Side-chain replacements in a nanobody against RidA

The starting design is a nanobody modelled against a helix and neighbouring loops of the enamine deaminase RidA from Actinomycetes. All structures and changes in binding here are predictions, with nothing measured.

Target: MRIERFNPPGLQPTRGVTHVVRTTGGSTLHLSGQGAYNAENRLVGPGDYYAQCTQAFANVVTALEAAGATFADVVKATYYVVGLNQESLRQFSRALHEVPGYSPDRPPASTMIGVAALAYDEMLVEFDVTAVLP

Starting nanobody: QVQLVESGGGLVQAGGTLKLSCAASGSIDSFQNLAWYRQAPGKQRELVASITKYDRTAYADSVKGRFTISKDNAENTLYLRMNSLKPEDTAVYYCKAVILKGGVAYVYWGQGTQVTVSS

Predicted structure:
Amino acid sequence: MRIERFNPPGLQPTRGVTHVVRTTGGSTLHLSGQGAYNAENRLVGPGDYYAQCTQAFANVVTALEAAGATFADVVKATYYVVGLNQESLRQFSRALHEVPGYSPDRPPASTMIGVAALAYDEMLVEFDVTAVLP
Amino acid sequence: QVQLVESGGGLVQAGGTLKLSCAASGSIDSFQNLAWYRQAPGKQRELVASITKYDRTAYADSVKGRFTISKDNAENTLYLRMNSLKPEDTAVYYCKAVILKGGVAYVYWGQGTQVTVSS
């Protein structure tokens, strides 16, 4: 299995993303979107972007662990945020940098999208992640 | 059923070293993931370090460069070597294992071992 990361010089300087991630061989893990729900189906951190991002990332890690992966194996991520602004982005970034296995030097190919709503009113974030394993 | 038993915790002065062990009742080669988590009083349990069945490791930023996760397949044991210990490392440390059987993920936790780092 091979994972290649490159940022072509004709594209903008990166801001916490990798422009191109090419994967060859191995297994692909497609995770369902992860919100800030715990195992009892209760939302953690109502109204709190940092708490919800932290729990949602913990859920991503839990799903990755089940497949024998870590966050370092994530190659593509789409981040959905209700009420995306400078403050919610700052709280997201704080939570992301605390995720074991995340490296700002080797981030996934990433998209962040501000949305009007998610599936449930209390949800502020949902993270859609793809990883690759040997 | 899998059982996980932690040991090696204790009281240590700042700057000191501890080695935690987690003995498993099954072969650790069969686990998708093995990990150390910790929980300090009043805080949520957090991932400290993990090692996959492919020997890929991940560390929390707060322990990177100081802690090393490893496993010994012959002894069915997961280790955490903790160097340069700080008072903020004080917590109960838990071993976690994940296995996949018939398409279902099973999660096992140990009972925890206390680590206390005095200034």

Numbering is sequential along each chain and follows no antibody scheme. The target's helical E65 forms a salt bridge with binder K96 and a hydrogen bond with framework Y37, while binder N33 and V98 lie against it. In CDR1, Q32 hydrogen-bonds to the backbone of target A66. In CDR2, T52 covers target G68 and A69, Y54 reaches target P134, R56 pairs with target D73, and A58 meets target T70. Framework L47 rests on target P100.

When introduced into CDR3, V98I is predicted to impair binding. The valine sits against target E65 and A66, but the mutant cannot be placed reliably, so its contacts are unknown. There may be too little room beside the helix for another carbon. V98 stays.

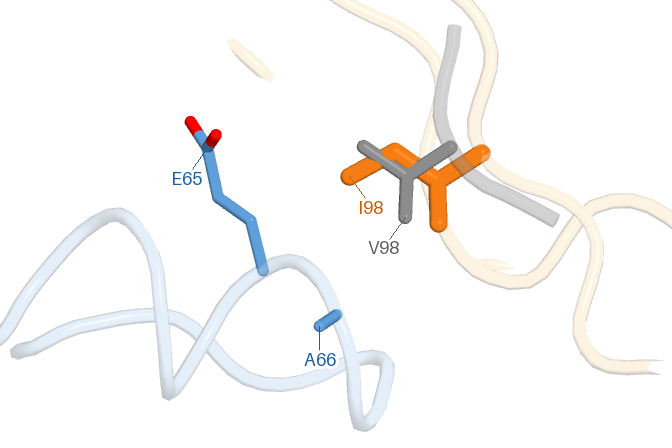
V98I beside target E65 and A66, with the old side chain in gray, the new one in orange and target residues in blue. Here and below, any dashes link polar atoms that lie close in one sampled model; the text goes by what most predictions agree on, which may be fewer bonds.

The predicted effect of T57I in CDR2, judged against the starting design, is an improvement. The threonine has no consistent target contact, and the isoleucine only grazes target T70. More happens nearby: binder T52 gains a hydrogen bond to the backbone of target G68, binder Y54 settles against that glycine, and binder R56 adds close contact with target D73. The replacement may therefore act by adjusting how CDR2 sits. It is carried forward.

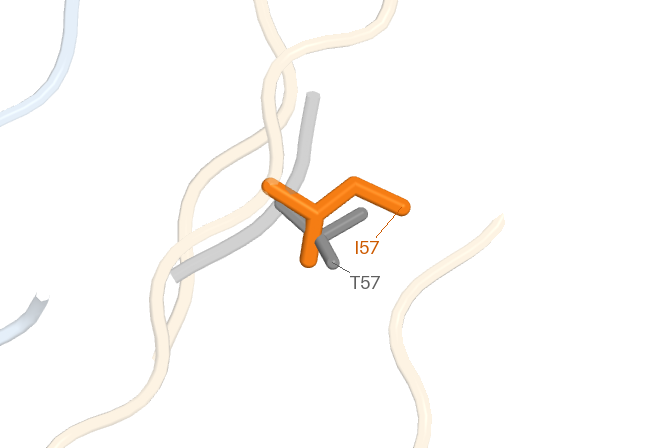
T57I, with no target residue near enough to draw.

In the presence of N33Y in CDR1, modelled binding appears essentially unaffected. Where the asparagine simply lies against target E65, the tyrosine also hydrogen-bonds to it and reaches target T70. However, the binder shifts, and its Y37 and T52 lose their hydrogen bonds to target E65 and G68. The gains and losses plausibly cancel, and the tyrosine is not kept.

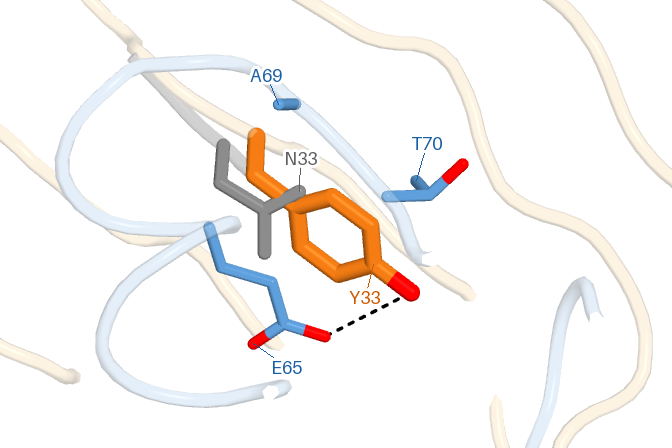
N33Y with target E65, A69 and T70.

Compared with the best design so far, the N33D mutant is predicted to bind far worse. No dependable placement emerges. Aspartate is about the size of the asparagine it replaces, but would put a negative charge against target E65, making repulsion the likely explanation. It is dropped.

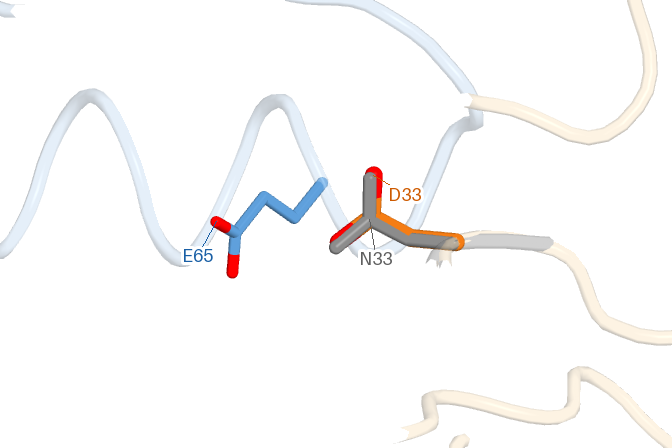
N33D laid onto the earlier design's pose, with target E65.

The modelled interface after N33L is plausibly less stable. Leucine touches target E65 just as asparagine does, so the contacts do not explain the decline. The best design so far still carries only T57I.

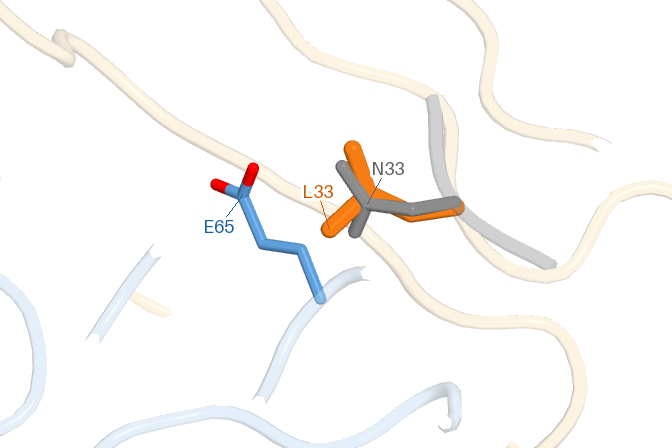
N33L with target E65.

The effect of N33V on computed binding is favorable. Valine also lies against target E65, with no new partner. Hydrophobicity alone cannot account for this, given the result with leucine. A shorter side chain that branches near the backbone may simply fit better beside the glutamate. N33V joins T57I.

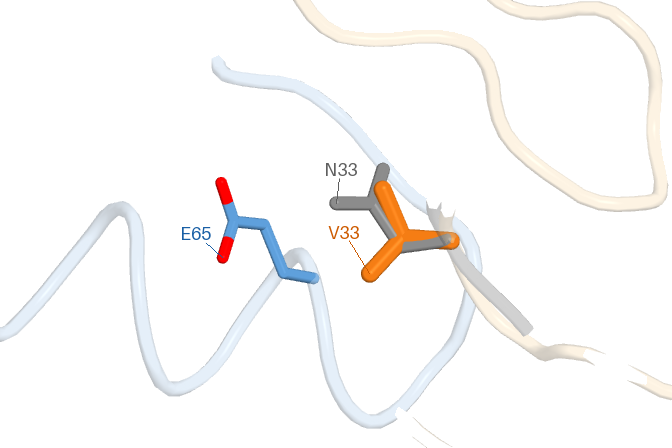
N33V with target E65.

When introduced together, L34V in CDR1 and V104I and V107A in CDR3 are predicted to improve binding. None of these positions holds a steady target contact before or after, and binder V98 loses its contact with target A66. The contacts leave the gain unexplained. An indirect effect on loop shape is possible, but no single replacement can be credited. All three are carried forward.

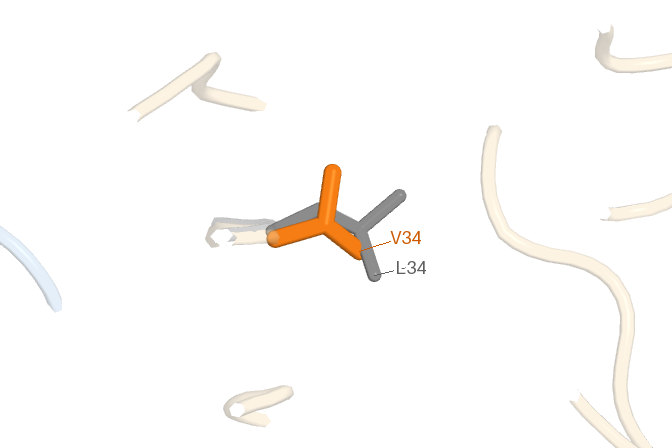
L34V, with no target residue close enough to show.

The expected effect of Y54F, A58S and Y59F in CDR2, judged against the best design so far, is a large reduction in binding. Binder F54 keeps the tyrosine's contacts with target G68 and L133, and F59 remains at the fringe of target P100 and G101. Binder S58 still meets target T70 but loses the alanine's contact with target P100. A hydroxyl may suit that nonpolar proline ring poorly, although this mutant does not isolate the serine. None is kept.

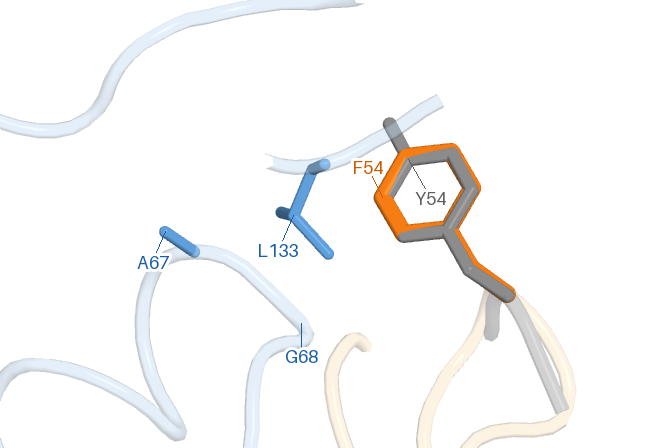
Y54F with target A67, G68 and L133.

In the presence of A58V alone, predicted binding appears greatly diminished. Valine retains the alanine's contacts with target T70 and P100 and adds target G101, while binder A105 comes against target A66. Touching more of the target need not mean fitting it better: the space between these target loops may hold little more than a methyl group. A58 stays.

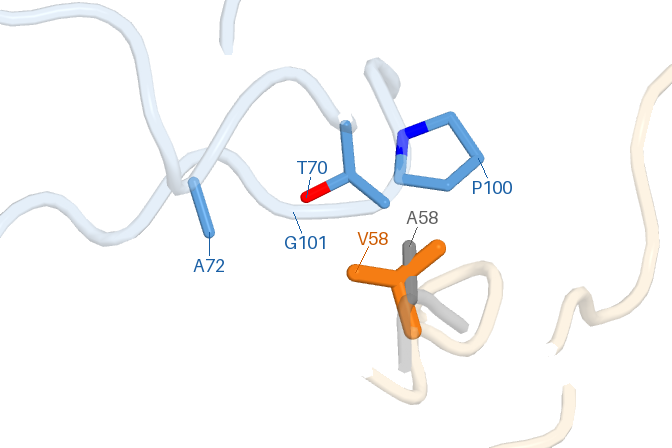
A58V with target T70, A72, P100 and G101.

Set against the best design so far, A58M is computed to bind much worse. Methionine likewise reaches beyond target T70 and P100 to G101. Binder V98 and A105 gain contacts on the target helix, but binder T52 loses its hydrogen bond to target G68, and binder R56 fits less closely against target D73. Even a flexible side chain seems to disturb CDR2 when it adds bulk here, and it is discarded.

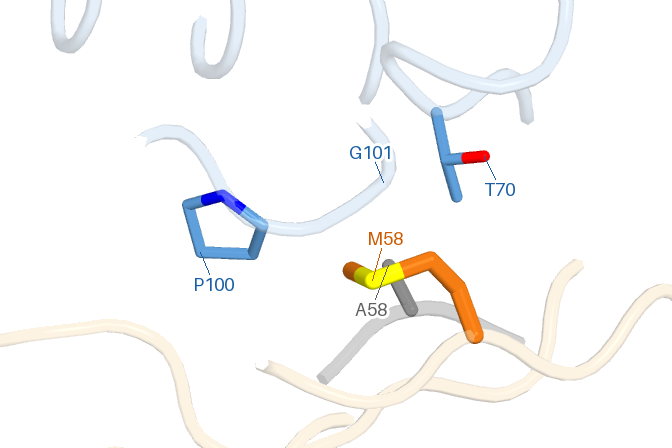
A58M with target T70, P100 and G101.

The interface after V33I, S50D and T52S is predicted to be much less stable. Beforehand, binder V33 rests on target E65, S50 skims target T70, and T52 both covers target G68 and A69 and hydrogen-bonds to the glycine's backbone. The mutant has no reliable placement for comparison. Added bulk at binder position 33, a new charge at 50 and a missing methyl at 52 could each contribute. All are set aside.

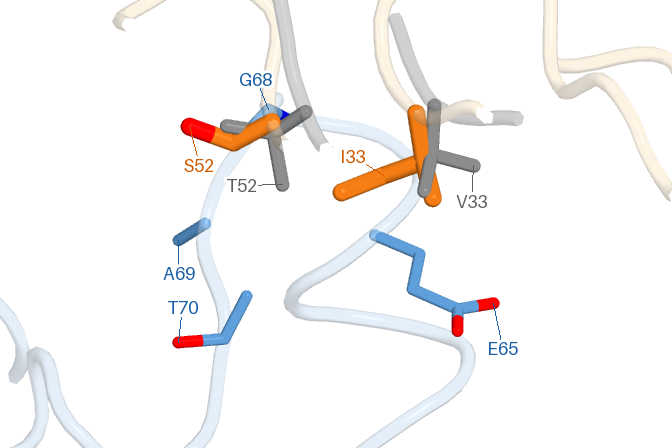
T52S and V33I with target E65, G68, A69 and T70.

The effect of Y59V on predicted binding is roughly neutral. Like the tyrosine, the valine only brushes target P100 and G101, while binder A60 picks up a contact with that proline. The aromatic ring appears to contribute little at this edge of the interface. With no clear gain, Y59 stays.

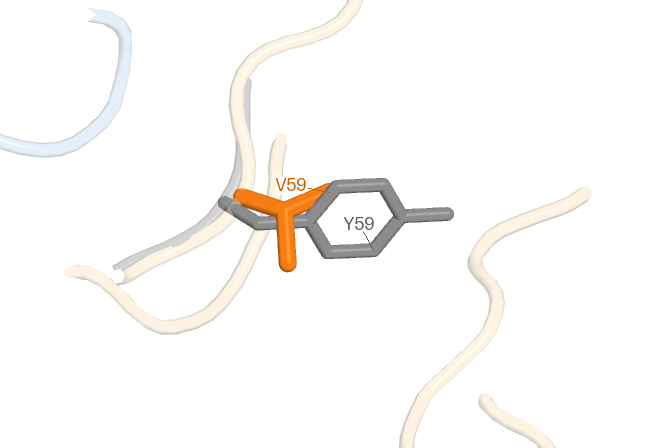
Y59V, with no target residue within drawing range.

When introduced into this binder, A58N is expected to impair binding severely. The asparagine meets target A72 in place of T70 and P100, and the nanobody shifts. Its Q32 and V33 now touch target G68, while its Y37 and T52 lose their hydrogen bonds to target E65 and G68. This again suggests a site that accepts little beyond alanine, which is retained.

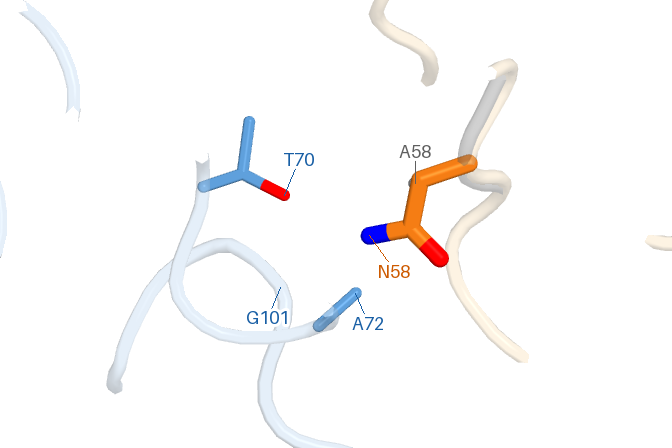
A58N with target T70, A72 and G101, the old binder laid onto the new pose.

The computed effect of T52F, Y54S and Y59M, judged against the best design so far, is a steep reduction in binding. Binder F52 spreads across target E65, G68, A69 and T70, but lacks the threonine's hydrogen-bonding hydroxyl. Binder S54 gives up the ring's contacts with target G68 and L133, and M59 loses a marginal touch on target P100 and G101. The nanobody moves, gaining a hydrogen bond from R56 to the backbone of target G68 but losing that from Q32 to target A66. Redistributing bulk along CDR2 probably spoils its fit, though the individual effects cannot be separated. None is carried forward.

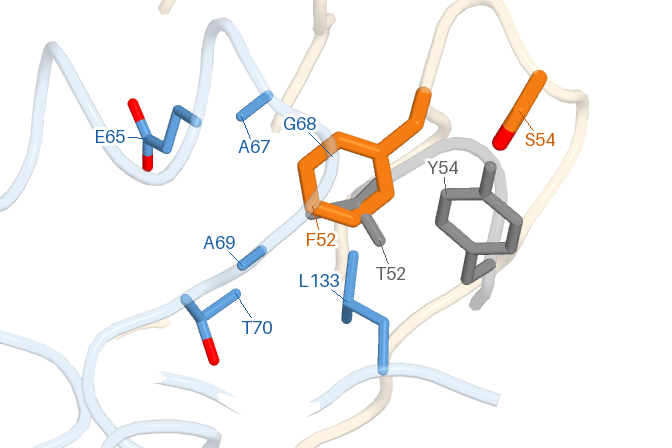
T52F and Y54S with target E65, A67, G68, A69, T70 and L133.

In the presence of V33L, Y54N and the reversion A107V, modelled binding appears sharply diminished. Binder L33 still touches target E65, and binder position 107 still has no steady contact. Binder N54 leaves target G68 and L133 and only just reaches P134. The hydrogen bond from binder Q32 moves from target A66 to A67, and that from binder T52 to target G68 disappears. Losing the ring is a plausible cost, but leucine at 33 is already unfavorable in an earlier mutant, and the reversion may matter too. This mutant is dropped.

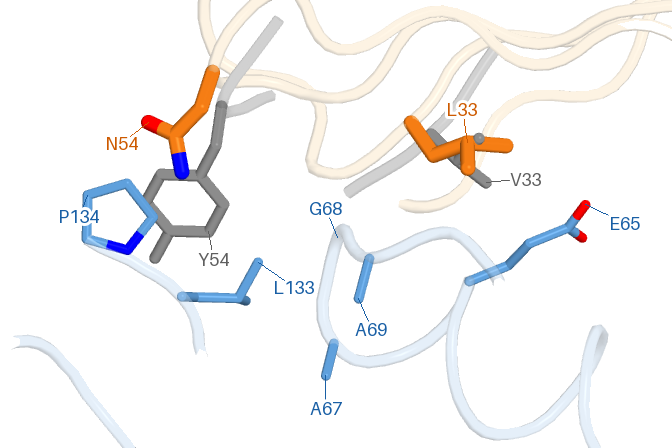
Y54N and V33L with target E65, A67, G68, A69, L133 and P134.

The best design overall carries N33V, L34V, T57I, V104I and V107A. It is predicted to bind far better than the start, with moderate confidence in the modelled interface.

Final nanobody: QVQLVESGGGLVQAGGTLKLSCAASGSIDSFQVVAWYRQAPGKQRELVASITKYDRIAYADSVKGRFTISKDNAENTLYLRMNSLKPEDTAVYYCKAVILKGGIAYAYWGQGTQVTVSS

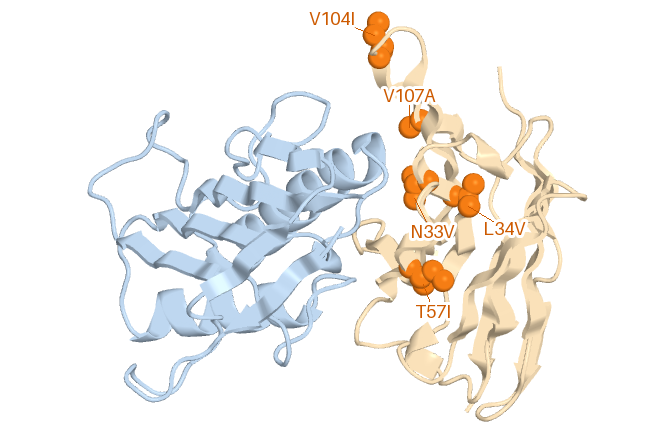
The whole final complex, with the target in pale blue, the binder in pale orange and side chains that differ from the start as orange spheres.

For this target, the predictions favor a binder that surrounds target E65 with a positive charge (K96), a hydrogen-bond donor (Y37) and a compact nonpolar side chain (V33). In CDR2 they favor a small hydroxyl-bearing residue at 52 for the backbone of target G68 and an aromatic ring at 54 against target G68 and L133, although both preferences rest on combined replacements. Alanine fares best at binder position 58, between target T70 and P100. Binder Q32, L47 and R56 complete the interface at target A66, P100 and D73, but like Y37 and K96 they are never varied. Residues with little or no contact also matter, as isoleucine at binder position 57 and the joint change at 34, 104 and 107 suggest. On the binder, the predictions argue against aspartate or leucine at 33, isoleucine at 98 and added bulk at 58, even when that bulk touches more of the target.